# A nanobody against an Ekhidna SiaC family protein

The target is a SiaC family regulatory phosphoprotein domain-containing protein from Ekhidna.

Target sequence: MSENEDVIPSVRFNPSTGLLKIEGRSAMRDVQDFYLPIIEQVKNTTVPTFIVEIKLEHFDTGTMKCLFLLMKELKEKQAMGAMIMVRWFSEAGDEDHRELGEDLESRSDLKFNYVSK

Starting nanobody, numbered sequentially like the target: DVQLVESGGGLVQAGGSLRLSCAASGFTFSDDTMYWGRQAPGKGREWVSGINDNGDDKAYASSVKGRFTISRDNAKNTLYLQMNNLKPEDTALYYCVKVEITFDPETLETTVEYYWGQGTQVTVSS

Structure prediction before any mutation:
Amino acid sequence: MSENEDVIPSVRFNPSTGLLKIEGRSAMRDVQDFYLPIIEQVKNTTVPTFIVEIKLEHFDTGTMKCLFLLMKELKEKQAMGAMIMVRWFSEAGDEDHRELGEDLESRSDLKFNYVSK
Amino acid sequence: DVQLVESGGGLVQAGGSLRLSCAASGFTFSDDTMYWGRQAPGKGREWVSGINDNGDDKAYASSVKGRFTISRDNAKNTLYLQMNNLKPEDTALYYCVKVEITFDPETLETTVEYYWGQGTQVTVSS
Repeated sequence: MSENEDVIPSVRFNPSTGLLKIEGRSAMRDVQDFYLPIIEQVKNTTVPTFIVEIKLEHFDTGTMKCLFLLMKELKEKQAMGAMIMVRWFSEAGDEDHRELGEDLESRSDLKFNYVSK
Repeated sequence: DVQLVESGGGLVQAGGSLRLSCAASGFTFSDDTMYWGRQAPGKGREWVSGINDNGDDKAYASSVKGRFTISRDNAKNTLYLQMNNLKPEDTALYYCVKVEITFDPETLETTVEYYWGQGTQVTVSS
């Protein structure tokens, strides 16, 4: 597992539009080394709207902690006048995955939009 | 073509009020998030307030919160900014801004585009 089995998601961030897409599977040893630079890019971006799409089929506890840090940064942007849209993607019928999004939403004091496929 | 035409600016004494309007055409107004931005003389652009498509989610910069109210009338394709208790530091060119967020359910791709009006001048004298 550990020698080559980190699973790293695709991340795309457009600082001109505020669109951040996190997609795939996220289970890795150095999770903060992966996510903290992305969070720093968001911190250094000034736009009127941030759109954050989280389409993670699988993720570990470390990833969940980093997603919460991202939500805290988005909350700071909201306090400065930005509109925040967080889209949480889950498979249709996967209520456990959807509940993880609802837990994150509750803890972050942001409003999420839920998309089922 | 997207058209955003601001009006309602003018000269007003400190403590006064103005109501800005933005007439929108060339797109389905009710589908888009709208913003007011401003640019004071010699300064960069500053985001002032935003409102989502149906008007139930609104955001304000801390400098205007409690004094400014954003609203929209989707039947008239019009965005508004009610500005109360105006201060000299509110003097700026005020812009109506459309943020177009498009989600394609087939590709699951999102695109974002920004459209700006020409602005309306607000001048607050002391």

All structures and binding outcomes here are computed predictions, and none comes from an experiment.

## Y35D and V112I

The binder with Y35D and V112I should bind far less avidly than the starting design, which serves as the template until another improves on it. Binder Y35, in CDR1, lies against target P48 and M83 and hydrogen-bonds to their backbones and to T49. Binder V112, in CDR3, rests on target T17, L19 and I51. The variant has no reliable pose. A short, charged aspartate probably cannot replace the ring's packing, though the bulkier isoleucine may share the blame.

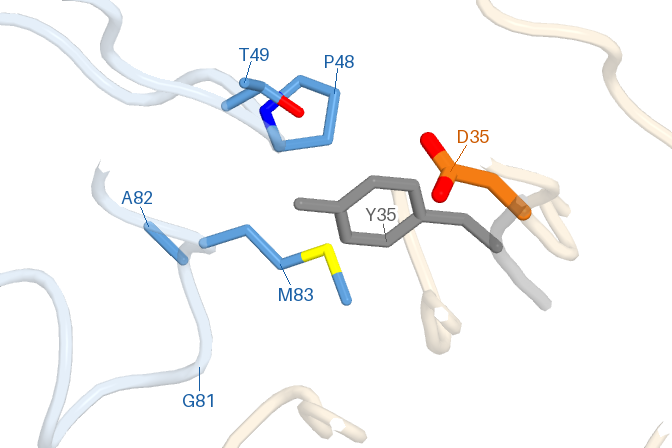
Y35D beside target P48, T49, G81, A82 and M83, with the old side chain gray, the new one orange and target residues blue. Throughout, dashed lines are the polar contacts of just the one model drawn; the text counts only contacts that most of the models share.

## K58R, L108Y, T110K and Y114F

With K58R, L108Y, T110K and Y114F, predicted binding is far looser, and no dependable pose emerges. Binder K58 and L108 only graze the target, but T110 hydrogen-bonds to target K21, E53 and R87, so a lysine there could crowd two positive side chains. Y114F also removes the hydroxyl that can bond to the backbone of target T17. No swap is tested alone.

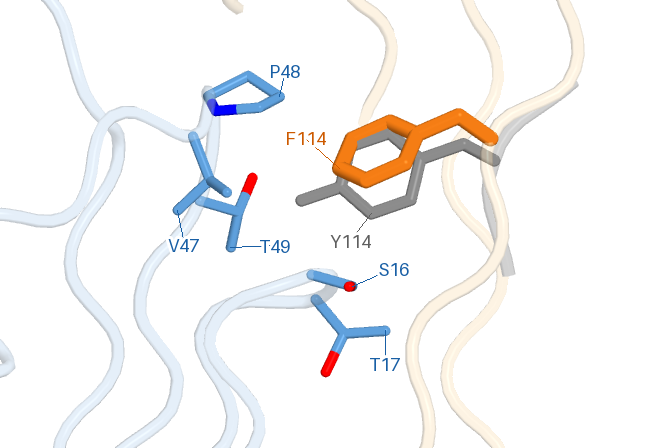
Y114F laid onto the template's pose, near target S16, T17, V47, P48 and T49.

## T33N and D57V

In the T33N and D57V variant, the modelled association is about as strong as the template's. Binder position 33 skims target M83 either way, while V57, in CDR2, makes less contact with it than aspartate does. New packing on target T46, G81 and V115 may offset the loss of binder Y35's hydrogen bond to target T49. Neither swap is kept.

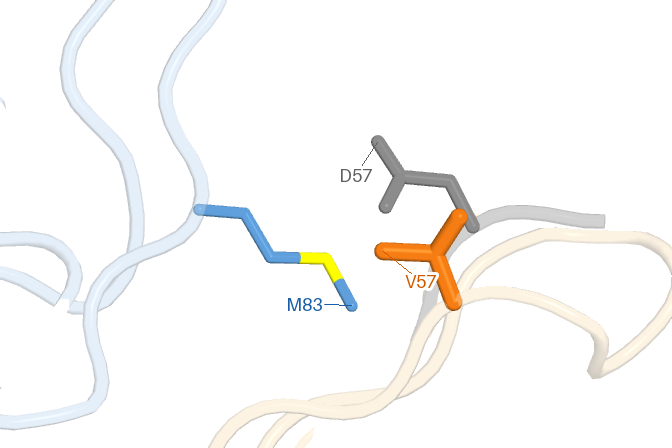
D57V next to target M83.

## V112L

The binder with V112L should bind less avidly than the template. Valine fits against target T17, L19 and I51, whereas the leucine variant cannot be placed with confidence. Both side chains are hydrophobic, so the likely difficulty is accommodating a longer one in this template.

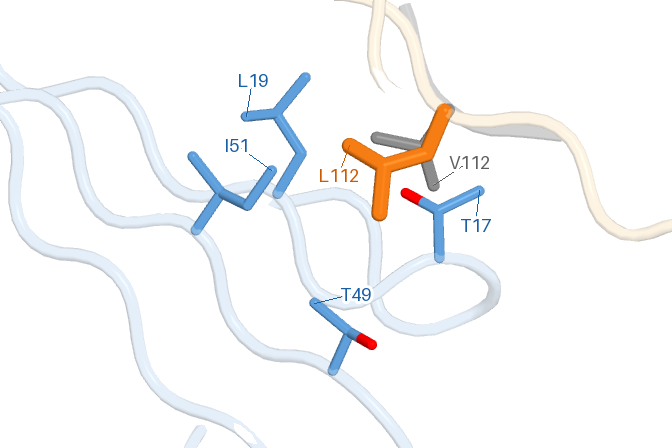
V112L among target T17, L19, T49 and I51.

## F103R, L108Y, E109D and Y114A

Combining F103R, L108Y, E109D and Y114A gives much looser predicted binding and an uncertain pose. In the template, binder F103 lies on target R87 and F89, E109 forms salt bridges with target R12 and K21, and Y114 covers target T17 and P48. Arginine at 103 would face another arginine, a plausible penalty, but it is one of several simultaneous disturbances.

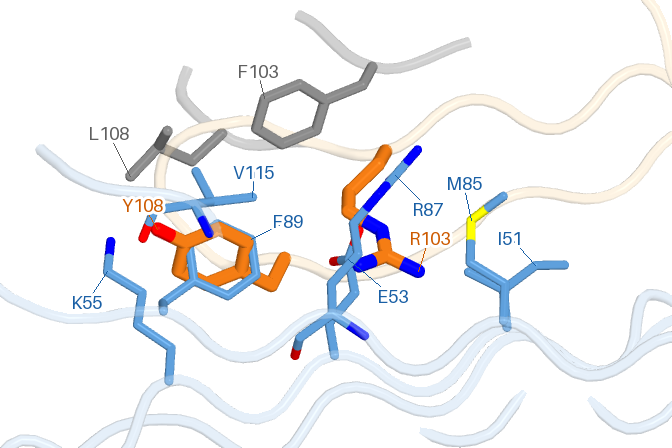
F103R and L108Y laid onto the template's pose, with target I51, E53, K55, M85, R87, F89 and V115.

## L108W and Y114E

In the L108W and Y114E variant, the computed interaction roughly equals the template's. Where leucine scarcely reaches the target, W108 spreads over target K21, E23, K55 and F89 and makes a backbone hydrogen bond to K21. Binder E114 still touches target P48 but lets go of T17. The binder also loses its links from E109 to target K21, T110 to target R87 and V112 to target L19. Gains and losses appear to cancel, and the template stands.

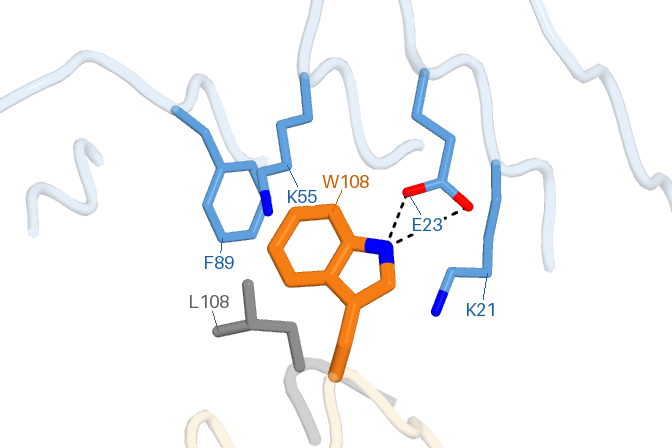
L108W with target K21, E23, K55 and F89.

## Y35V, A59W, F103D and E109Y

The binder with Y35V, A59W, F103D and E109Y should bind far less avidly, and it finds no convincing pose. These swaps remove the rings that meet target P48, M83, R87 and F89, along with the charge that pairs with target R12 and K21. They also put a large indole where binder A59 sits against target M83. Any of these could matter.

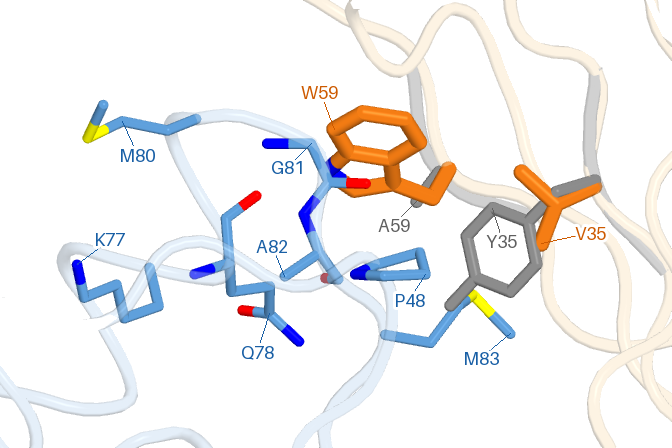
A59W and Y35V laid onto the template's pose, near target P48, K77, Q78, M80, G81, A82 and M83.

## A59L and V99H

With A59L and V99H, the binder is predicted to hold the target more loosely. Binder A59 already meets target M83, and V99 just brushes target P48 and T49. Both swaps add bulk, so crowding is a reasonable guess, although there is no trustworthy pose to confirm it.

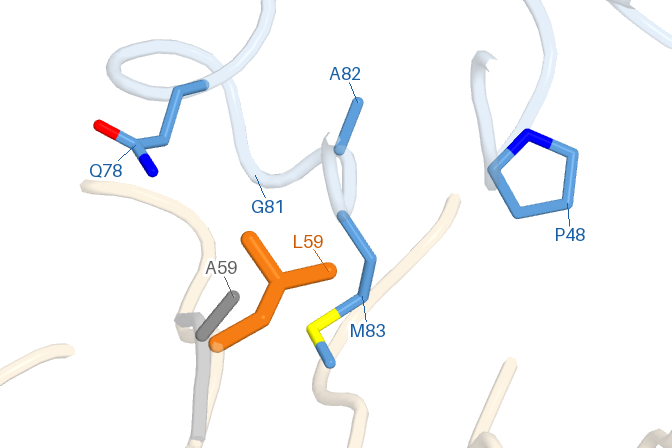
A59L laid onto the template's pose, near target P48, Q78, G81, A82 and M83.

## V99L, L108D, E109D and T111D

In the V99L, L108D, E109D and T111D variant, predicted binding is about level with the template. Binder D108 gains a salt bridge to target K55 but sits near the like charge of target E23. The shorter D109 keeps the bridge to target K21 and loses R12, while L99 and D111 make little or no contact. Contacts with target F89, R87 and the T17 backbone also lapse, perhaps cancelling the gain. The template is unchanged.

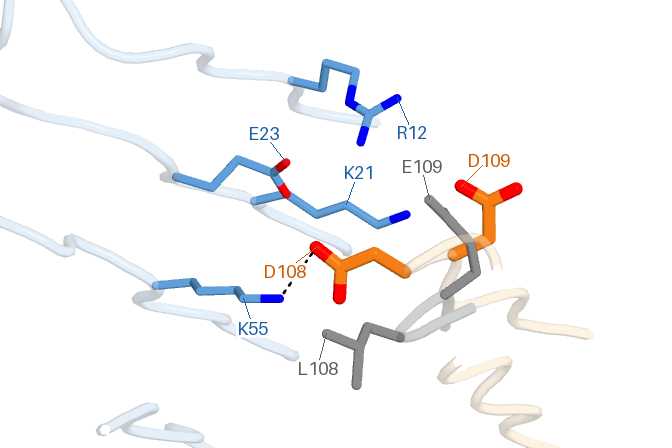
L108D and E109D with target R12, K21, E23 and K55.

## I51Y and I101W

The binder with I51Y and I101W should bind much less avidly. Its own I51, in CDR2, hardly reaches target M83, while its I101 makes a hydrophobic contact with target I51. With large rings at both positions, the pose is unresolved. Either may be too bulky for the interface or for the nanobody's own packing.

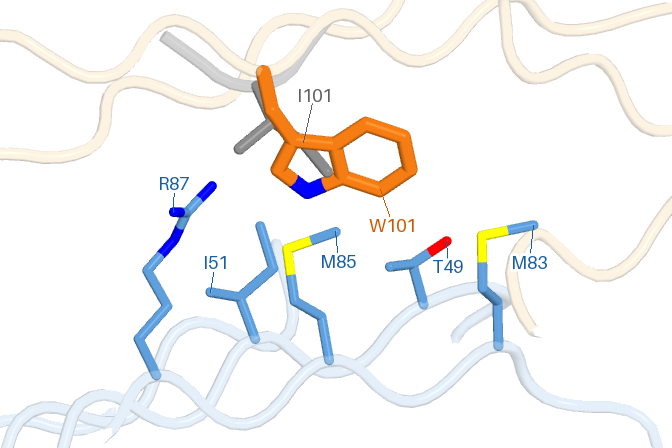
I101W with target T49, I51, M83, M85 and R87.

## N52F, A59L, I101K and L108W

With N52F, A59L, I101K and L108W, modelled binding is far looser and the pose again doubtful. Binder N52 has only marginal contact with target M83. Since L108W has been tolerated in another design, suspicion falls more on the charge that K101 would bring to the nonpolar target I51, and on added bulk at 52 and 59.

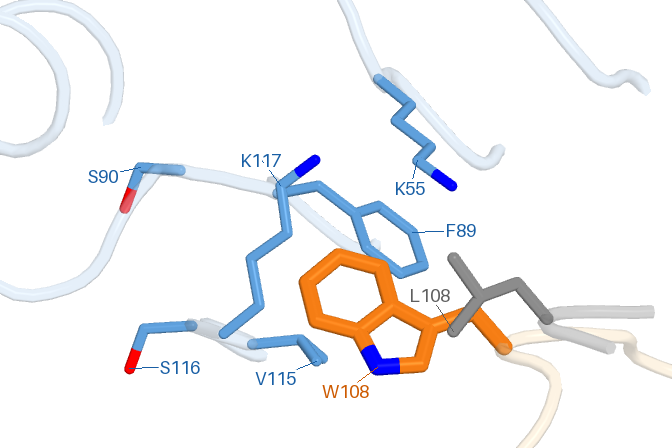
L108W near target K55, F89, S90, V115, S116 and K117.

## P105N

In the P105N variant, the predicted association is stronger than the template's. Neither residue at this CDR3 position touches the target consistently, so the effect is probably indirect: removing proline's ring may let the loop settle differently. Binder F103 moves from target F89 to M85, Y35 gains target A82, and V112 loses target L19 and I51. These shifts do not clearly explain the gain. This design becomes the template.

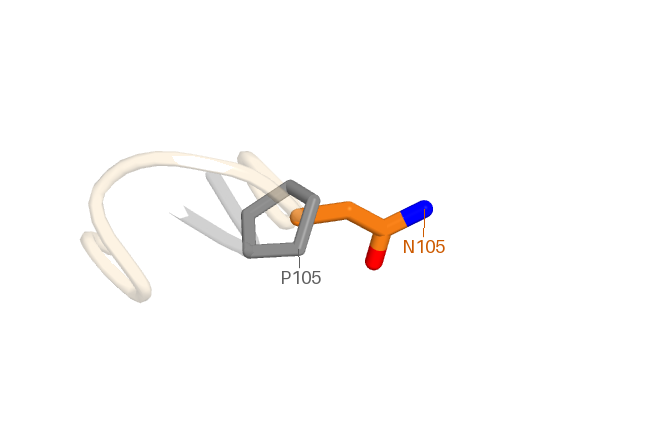
P105N, with no target residue close enough to be drawn.

## I51Y and Y114R

The binder with I51Y and Y114R should bind far less avidly than the new template, and it lacks a credible pose. Binder Y114 has packing on target T17 and P48, and hydrogen bonds to T17 and T49, at stake. Yet I51Y now features in two sharp predicted declines, so that nearly noncontacting position may be responsible instead.

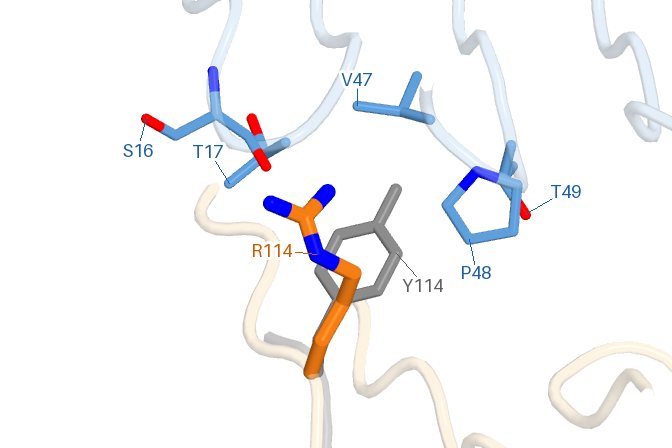
Y114R laid onto the template's pose, near target S16, T17, V47, P48 and T49.

## T33M, G50W, L108D and V112L

With T33M, G50W, L108D and V112L, the binder is predicted to hold the target more tightly. Binder M33 and W50 turn glancing contacts with target M83 into hydrophobic packing, although Y35 gives up two backbone hydrogen bonds. Binder D108 pairs with target K55 and K117 and makes a backbone hydrogen bond to K21. Binder L112 reaches target T17, L19 and I51, where valine in this template meets only T17.

V112L alone is unfavorable in the starting design, so its value seems to depend on its surroundings. No single swap can take the credit, and all four enter the template.

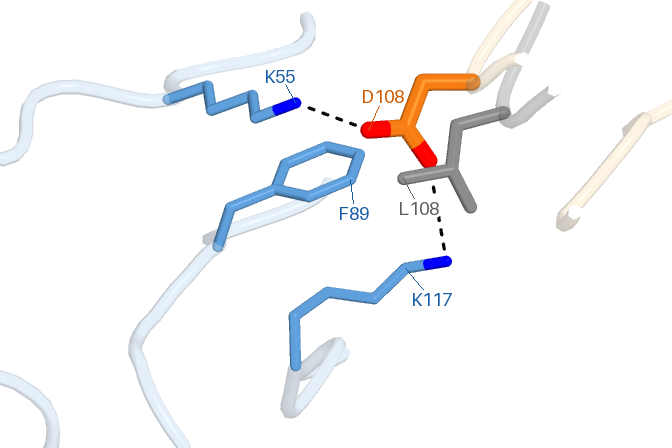
L108D with target K55, F89 and K117.

## K58I and Y114N

In the K58I and Y114N variant, the computed association is far stronger than the template's. Binder position 58 has no stable target contact before or after, and N114 merely brushes target S16 and T17, surrendering tyrosine's packing and hydrogen bond.

Elsewhere, binder M33 gains target T49, W50 gains target P48, and E109 bridges to target K21. Hydrogen bonds from binder Y35 and D108 lapse, as does T110's packing on target L19. The smaller residue at 114 may let the binder reseat, but the contacts do not account for so large a gain. Both swaps are kept.

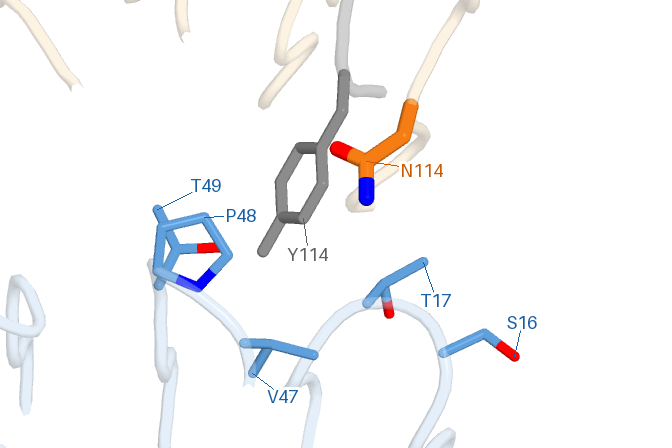
Y114N near target S16, T17, V47, P48 and T49.

## The resulting nanobody

The best design carries T33M, G50W, K58I, P105N, L108D, V112L and Y114N. It has a confidently modelled interface and is predicted to bind far better than the starting nanobody.

Final sequence: DVQLVESGGGLVQAGGSLRLSCAASGFTFSDDMMYWGRQAPGKGREWVSWINDNGDDIAYASSVKGRFTISRDNAKNTLYLQMNNLKPEDTALYYCVKVEITFDNETDETTLENYWGQGTQVTVSS

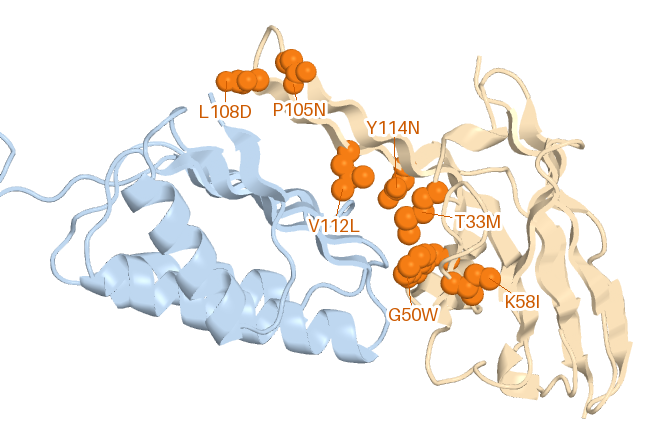
The final complex, with the target pale blue, the binder pale orange and side chains that differ from the start as orange spheres.

## What this target wants

The predictions favor aromatic and hydrophobic cover for target T46 to T49, G81 and M83, supplied by binder M33, Y35, W50, a small A59 and framework W47. In CDR3, they favor aliphatic I101 and L112 against target I51, with L112 also covering T17 to L19, and an aromatic F103 against target M85 and R87.

The polar part of the site appears to suit acidic side chains: binder D108 for target K55 and K117, and E109 for target K21. Binder T110 adds hydrogen bonds to target E53 and, through the backbone, K21. Asparagine is favored over proline at binder 105, and the ring at 114 is dispensable in the final setting.

The predictions discourage replacing binder Y35 or F103, putting positive charge at 101, 103 or 110, and adding bulk at 51, 59 or 101. These warnings all come from combined swaps, so each remains tentative.